Mutating a minibinder against an HxlR family regulator

The binder covered a mostly helical surface of a DNA-binding HxlR family transcriptional regulator from Actinokineospora auranticolor, where nonpolar side chains lie among charged ones. The structures and binding outcomes described here were all computed, and none was measured.

Target sequence: MEEGTPDRPRYRSETDQVGAAQQLMGVLCPTRDVLGRIGDKWTVLVVTALDCDGTLRFTKLRARVGDISQKVLTQALRNLERDGLVARRVHPTVPVTVEYSLTDLGQSLAQVARVIGDWSCRHIDEIVAARAAYDTRVGDGPAGR

Starting binder, 71 residues in two helices: GPMTQGEQLEEAADEYEAIMRELKQGLADFRRDLAPLLSPEEQARVEAQFDGAMLATFLAFVVRARRIFRQ

Co-folded model of the target and the binder:
Amino acid sequence: MEEGTPDRPRYRSETDQVGAAQQLMGVLCPTRDVLGRIGDKWTVLVVTALDCDGTLRFTKLRARVGDISQKVLTQALRNLERDGLVARRVHPTVPVTVEYSLTDLGQSLAQVARVIGDWSCRHIDEIVAARAAYDTRVGDGPAGR
Amino acid sequence: GPMTQGEQLEEAADEYEAIMRELKQGLADFRRDLAPLLSPEEQARVEAQFDGAMLATFLAFVVRARRIFRQ
Repeated sequence: MEEGTPDRPRYRSETDQVGAAQQLMGVLCPTRDVLGRIGDKWTVLVVTALDCDGTLRFTKLRARVGDISQKVLTQALRNLERDGLVARRVHPTVPVTVEYSLTDLGQSLAQVARVIGDWSCRHIDEIVAARAAYDTRVGDGPAGR
Repeated sequence: GPMTQGEQLEEAADEYEAIMRELKQGLADFRRDLAPLLSPEEQARVEAQFDGAMLATFLAFVVRARRIFRQ
């Protein structure tokens, strides 16, 4: 035990410094917990398809996502609905029409990837050009060739 | 010829699953073999690197899937 370690974490009195540090990192970077909930490949494809196409009925969504069983898609949609990422809308038509769309939260999740992708596409040539200009000017590129 | 959209999605999804499986195994191996030899701070830093790699892998898959869907 080092003297600089916090001496009174509120979590367990005989304090496990490993547990306190891991708990702090979980608060600061909950990536594994989030990916455990939404990182399934079918979940990603469903969210992305709904982001790209908007509201879809079950059969259209299944066809869009690819070779996915009805059971697997039903479970993915139920999980996404439970997590607040997908909304299920029932229309009182004859026969009943059920549609799926992203919630505001689901859209915000998809927007992270849109922002990264869009920025990359717009600026990659600019970055490549800037690197080439730097390497020519200072001669410290790969072996000065 | 050219791959269909469905084939491209399947390839992207298979690659994603394979990379995520490797990262999860690497984290499990690290926790078993190396983490007991490290301070809590060192362990947390390495685990954060695994978290970052998993996030990057996830985002790359979403970007790739989106590109396929929009073609």

Each round mutated the binder and compared the result with the parent sequence, the best design up to that point.

Round 1 combined M54->W and F69->L. M54 grazed target R32 and L35, while F69 packed against target L45, T48, A49, C52 and R64. The pair was predicted to be severely damaging. No reliable pose emerged, though crowding at 54 or thinner packing at 69 could be responsible.

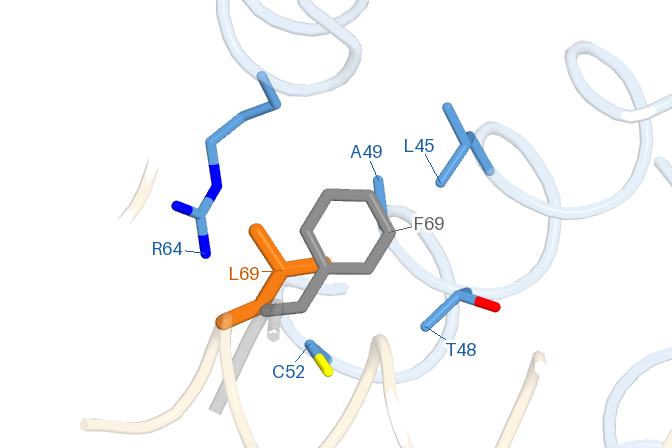
F69->L beside target L45, T48, A49, C52 and R64, with the old side chain gray, the new one orange and target residues blue. Throughout, dashed lines are the polar contacts of just the one model drawn; some don't hold up in repeat predictions, and the text doesn't count them.

Round 2 tried E17->G and F58->D. E17 formed a salt bridge with target K41, and F58 lay against target L35, G39 and V44. The mutations were predicted to destabilize the complex greatly, leaving its geometry uncertain. Glycine cannot form that bridge, and aspartate probably suits a nonpolar patch poorly.

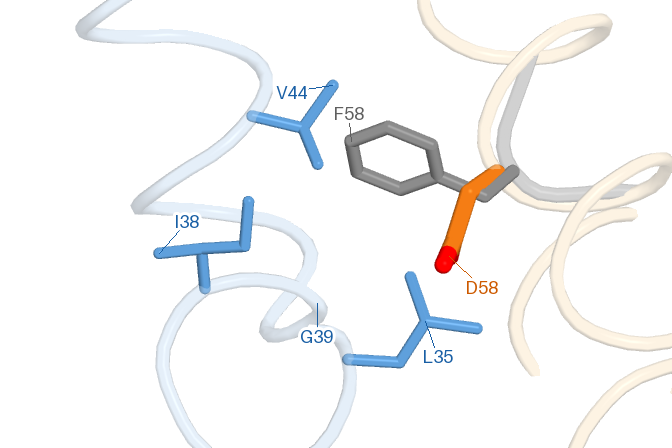
F58->D, overlaid on the parent's pose, near target L35, I38, G39 and V44.

In round 3, E10->R and L34->V altered residues with no steady hold on the target. This was predicted to be advantageous, and both entered the parent sequence. Neither new residue made steady contact. Elsewhere, binder F58 reached target I38 and binder A65 met target T48, while binder P40 left target V18, so any benefit may have been indirect.

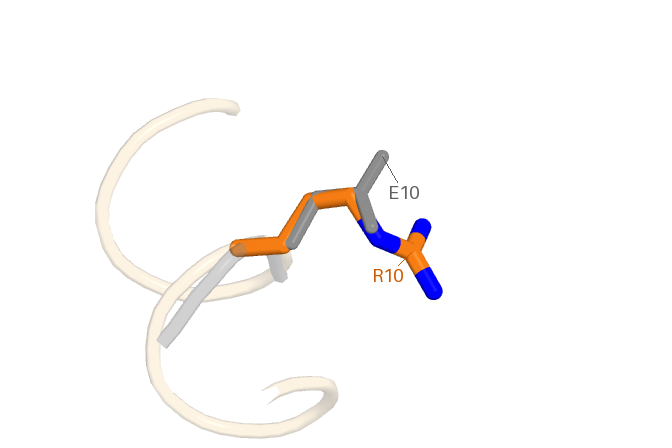
E10->R, with no target residue close enough to draw.

Round 4 introduced R66->H and R70->S. R66 formed a salt bridge with target D51 and packed on target C52 and R114, while R70 rested on that same cysteine. The prediction was that this would be damaging. Histidine added packing on target T48 but replaced the bridge with a hydrogen bond, and serine hardly reached the cysteine. Charge and length may both have been missed.

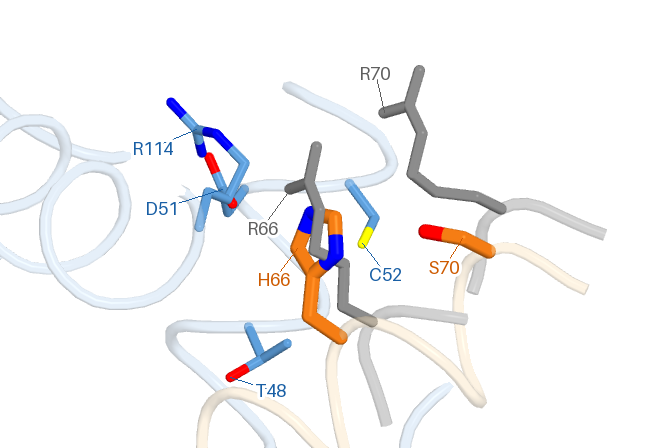
R66->H and R70->S near target T48, D51, C52 and R114.

Round 5 paired L55->F with F61->Y. L55 brushed target T31 and L35, and F61 packed on target K41, V44 and L45. Strong destabilization was predicted. Yet phenylalanine packed on both of leucine's neighbors, and tyrosine kept the old contacts while hydrogen bonding to the target K41 backbone. Binder D51 lost its packing on target R32, but the contacts do not explain so large a setback.

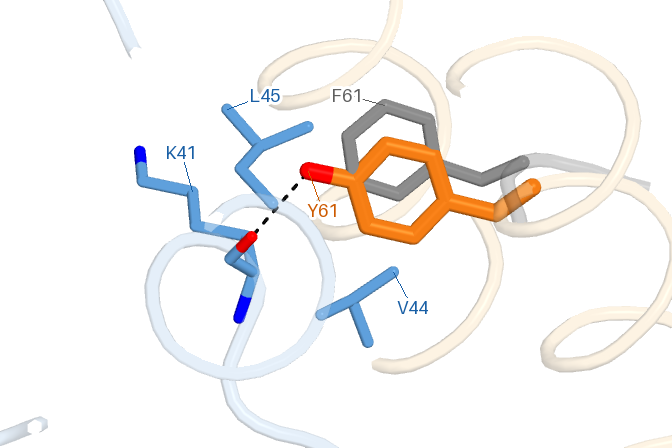
F61->Y against target K41, V44 and L45.

Round 6 made A13->W and Y16->V. Both original residues touched target K41, and Y16 also hydrogen bonded to the backbone of target G39. These mutations were predicted to be highly damaging, and the binder could not be placed reliably. Valine lacks tyrosine's reach and hydroxyl, and tryptophan may not fit where alanine sat.

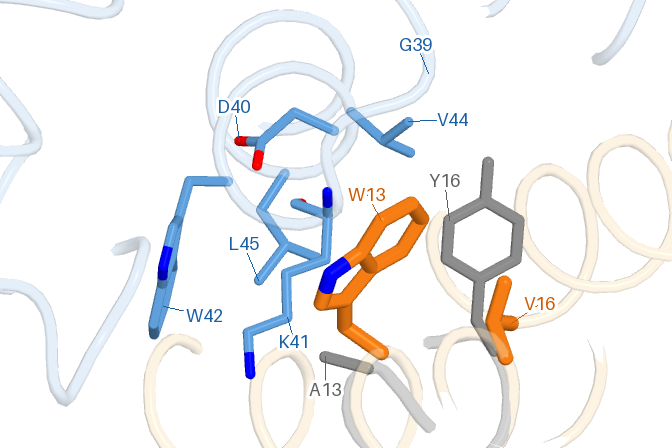
A13->W and Y16->V, overlaid on the parent's pose, near target G39, K41 and V44.

In round 7 came D51->G and L55->V. Binder D51 packed on target T31 and formed a salt bridge with target R32, while L55 lightly touched target T31 and L35. The complex was predicted to be greatly destabilized. Valine packed on target T31, but glycine made no steady contact, making the lost bridge a plausible cause.

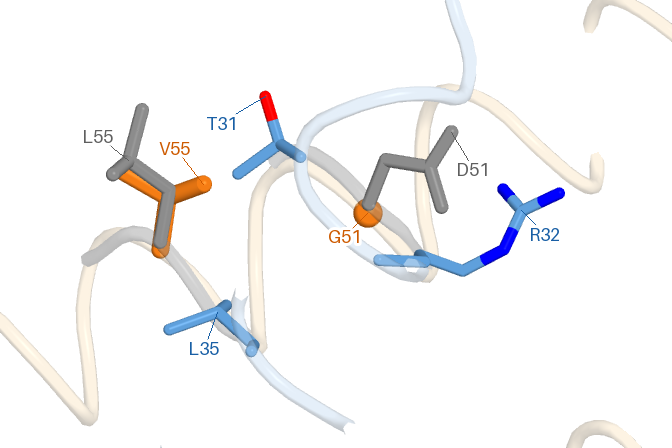
D51->G and L55->V near target T31, R32 and L35, with the old binder overlaid on the new pose.

Round 8 tested L37->R and V62->S. L37 had no steady target partner, whereas V62 packed on target V44 and A113. Together they were predicted to stabilize the complex, and both were carried forward. Arginine found no partner, serine only skimmed valine's former neighbors, and binder A65 left target T48. The contacts leave this gain unexplained.

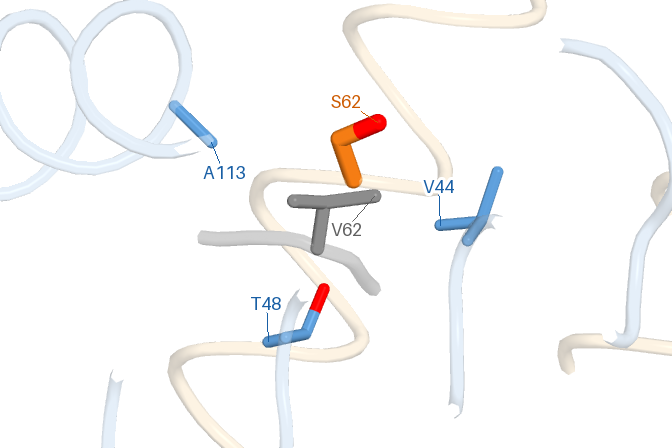
V62->S near target V44, T48 and A113.

Round 9 brought P40->N and D51->Q. P40 scarcely touched target A21, and binder D51 bridged to target R32. The variant was predicted to be damaging. Asparagine packed on target A21 and glutamine hydrogen bonded to the target C29 backbone, but these apparently did not repay the lost charge pair or binder F58's lost contact with target I38.

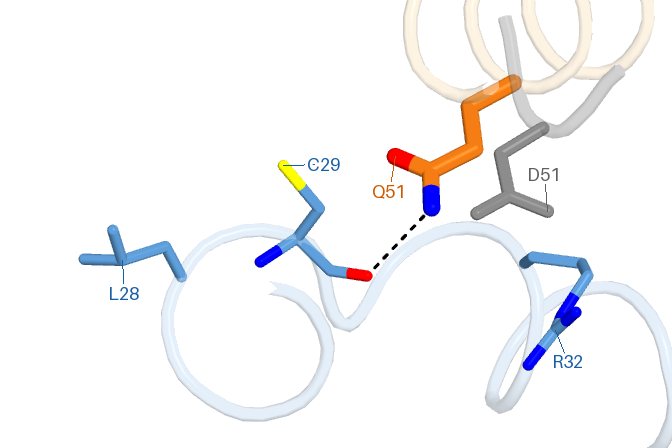
D51->Q beside target L28, C29 and R32.

Round 10 combined D51->N and R66->K, at the residues bridging to target R32 and target D51, respectively. Though chemically conservative, the pair was predicted to be very damaging and gave no trustworthy pose. Asparagine lacks aspartate's charge, and the shorter lysine may reproduce arginine's bridge poorly.

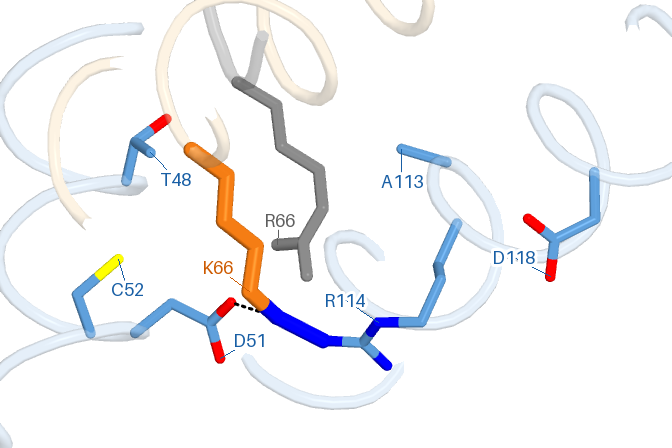
R66->K near target D51, C52 and R114.

Round 11 tried S62->N and V63->P. S62 grazed target V44 and A113, and V63 packed on target A113 and I116. Severe destabilization was predicted, with no dependable placement of the binder. Proline lacks the backbone hydrogen that a helix needs and may have distorted the second one, although asparagine could have contributed.

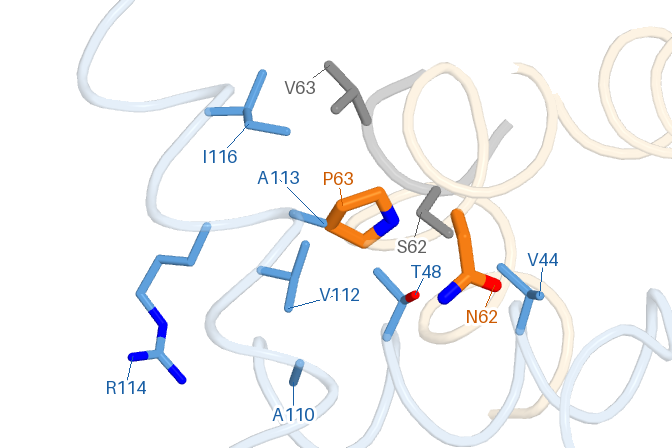
S62->N and V63->P, overlaid on the parent's pose, near target V44, A113 and I116.

Round 12 paired A44->E with F69->L. A44 brushed target A21 and Q22, and F69 sat among target L45, T48, A49, C52 and R64. This combination was predicted to be damaging. Glutamate made no steady contact, and leucine kept the backbone hydrogen bond to target R64 but lost target L45 and C52. As in round 1, the smaller side chain may have underfilled the site.

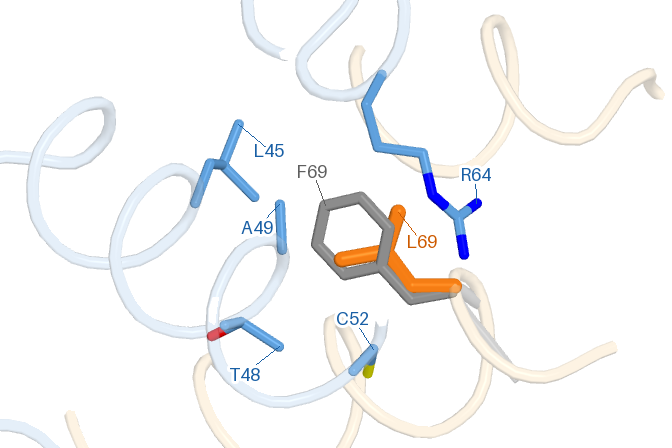
F69->L among target L45, T48, A49, C52 and R64.

Round 13 introduced Q5->E and R31->Y. Q5 hydrogen bonded to target R64, and R31 lay near the like charge of target R32. The mutations were predicted to be tolerated, with essentially no change, and the parent sequence stayed. Glutamate gained a salt bridge to target R64 and tyrosine a hydrogen bond to target R32, perhaps too exposed to water to count for much.

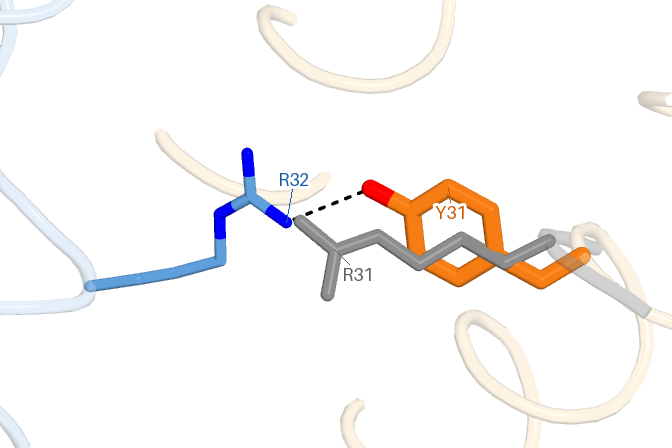
R31->Y beside target R32.

In round 14, P36->L replaced a residue without steady contacts, and L55->E one that skimmed target T31 and L35. The result was predicted to be severely damaging, and no convincing pose was found. A charge beside the target's leucine may be costly, or losing proline may have reshaped the end of the first helix.

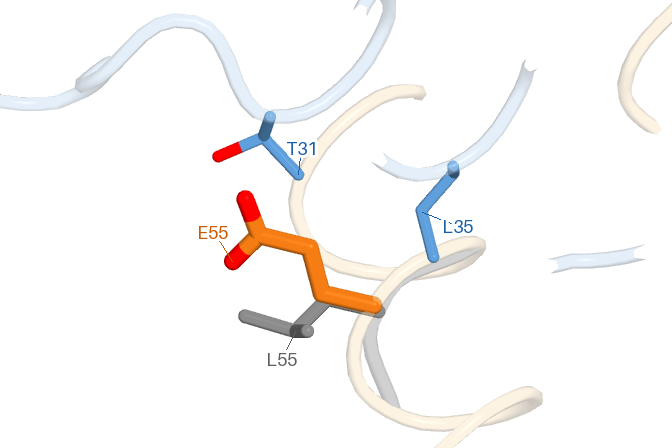
L55->E, overlaid on the parent's pose, near target T31 and L35.

Round 15 made E47->F and F58->W. E47 formed a salt bridge with target R32, and F58 packed on target L35, I38, G39 and V44. The pair was predicted to be advantageous and joined the parent sequence. F47 only grazed target R32. Tryptophan gave up target G39 and V44 but reached target L109 and hydrogen bonded to the target I38 backbone. Its larger ring and NH group plausibly helped, though it was not tested alone.

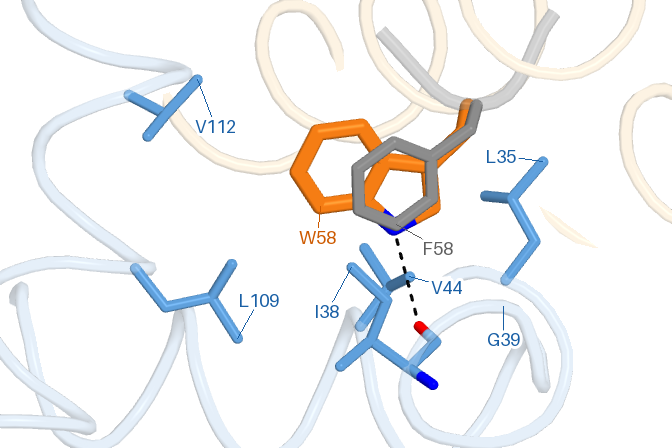
F58->W among target L35, I38, G39, V44 and L109.

Round 16 tested D51->W and W58->L. Binder D51 bridged to target R32, and W58 contacted target L35, I38 and L109. The mutations were predicted to destabilize the complex sharply. W51 packed on target M25, L28 and R32, while leucine retained only target I38. The new packing apparently could not replace the salt bridge and the ring's contacts.

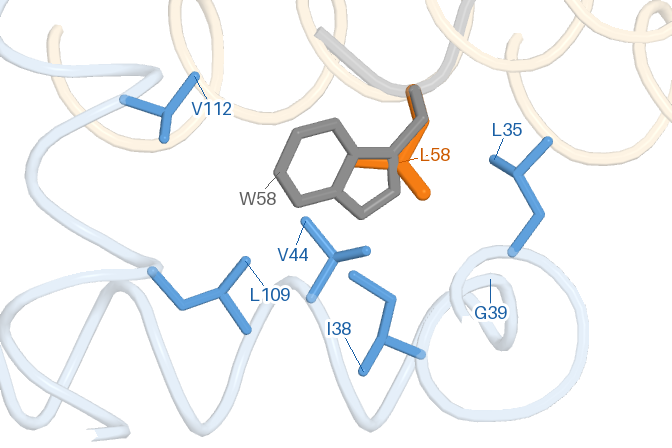
W58->L near target L35, I38 and L109.

The best design was that of round 15, carrying E10->R, L34->V, L37->R, E47->F, F58->W and V62->S. It was predicted to be far better than the start, with a confidently modeled interface in which binder R10 and D14 formed salt bridges with target D67 and K41, respectively.

Final binder: GPMTQGEQLREAADEYEAIMRELKQGLADFRRDVAPRLSPEEQARVFAQFDGAMLATWLAFSVRARRIFRQ

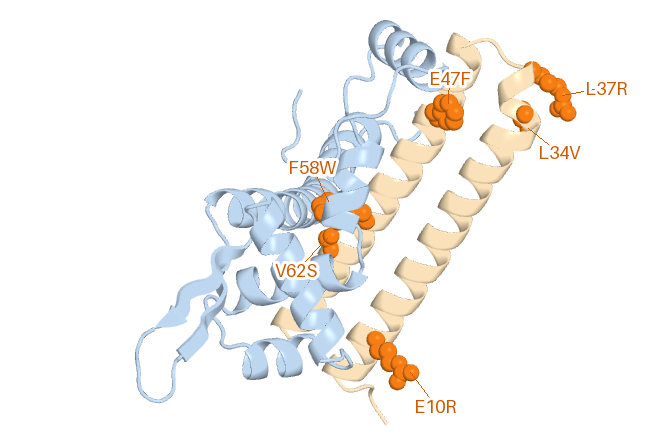
The final complex, with the target pale blue, the binder pale orange and mutated side chains as orange spheres.

Because mutations came in pairs, lessons about single positions remain inferences. The predictions favor aromatic binder residues along the target's nonpolar surface: W58 against L35, I38 and L109, F61 against V44 and L45, and F69 against L45, T48, A49 and C52. They also favor complementary charges, with binder D51 facing target R32, binder R66 facing target D51 and binder E17 facing target K41. Binder Y16 supplies a hydrogen bond to the target G39 backbone, and binder V63 a compact nonpolar contact with target A113.

On the binder, the predictions argue against neutralizing D51, shrinking the aromatics, replacing L55 or putting proline within the second helix. They allow a small serine at 62 and the loss of the salt bridge at 47, and they give little reason to add polar contacts at 5 and 31.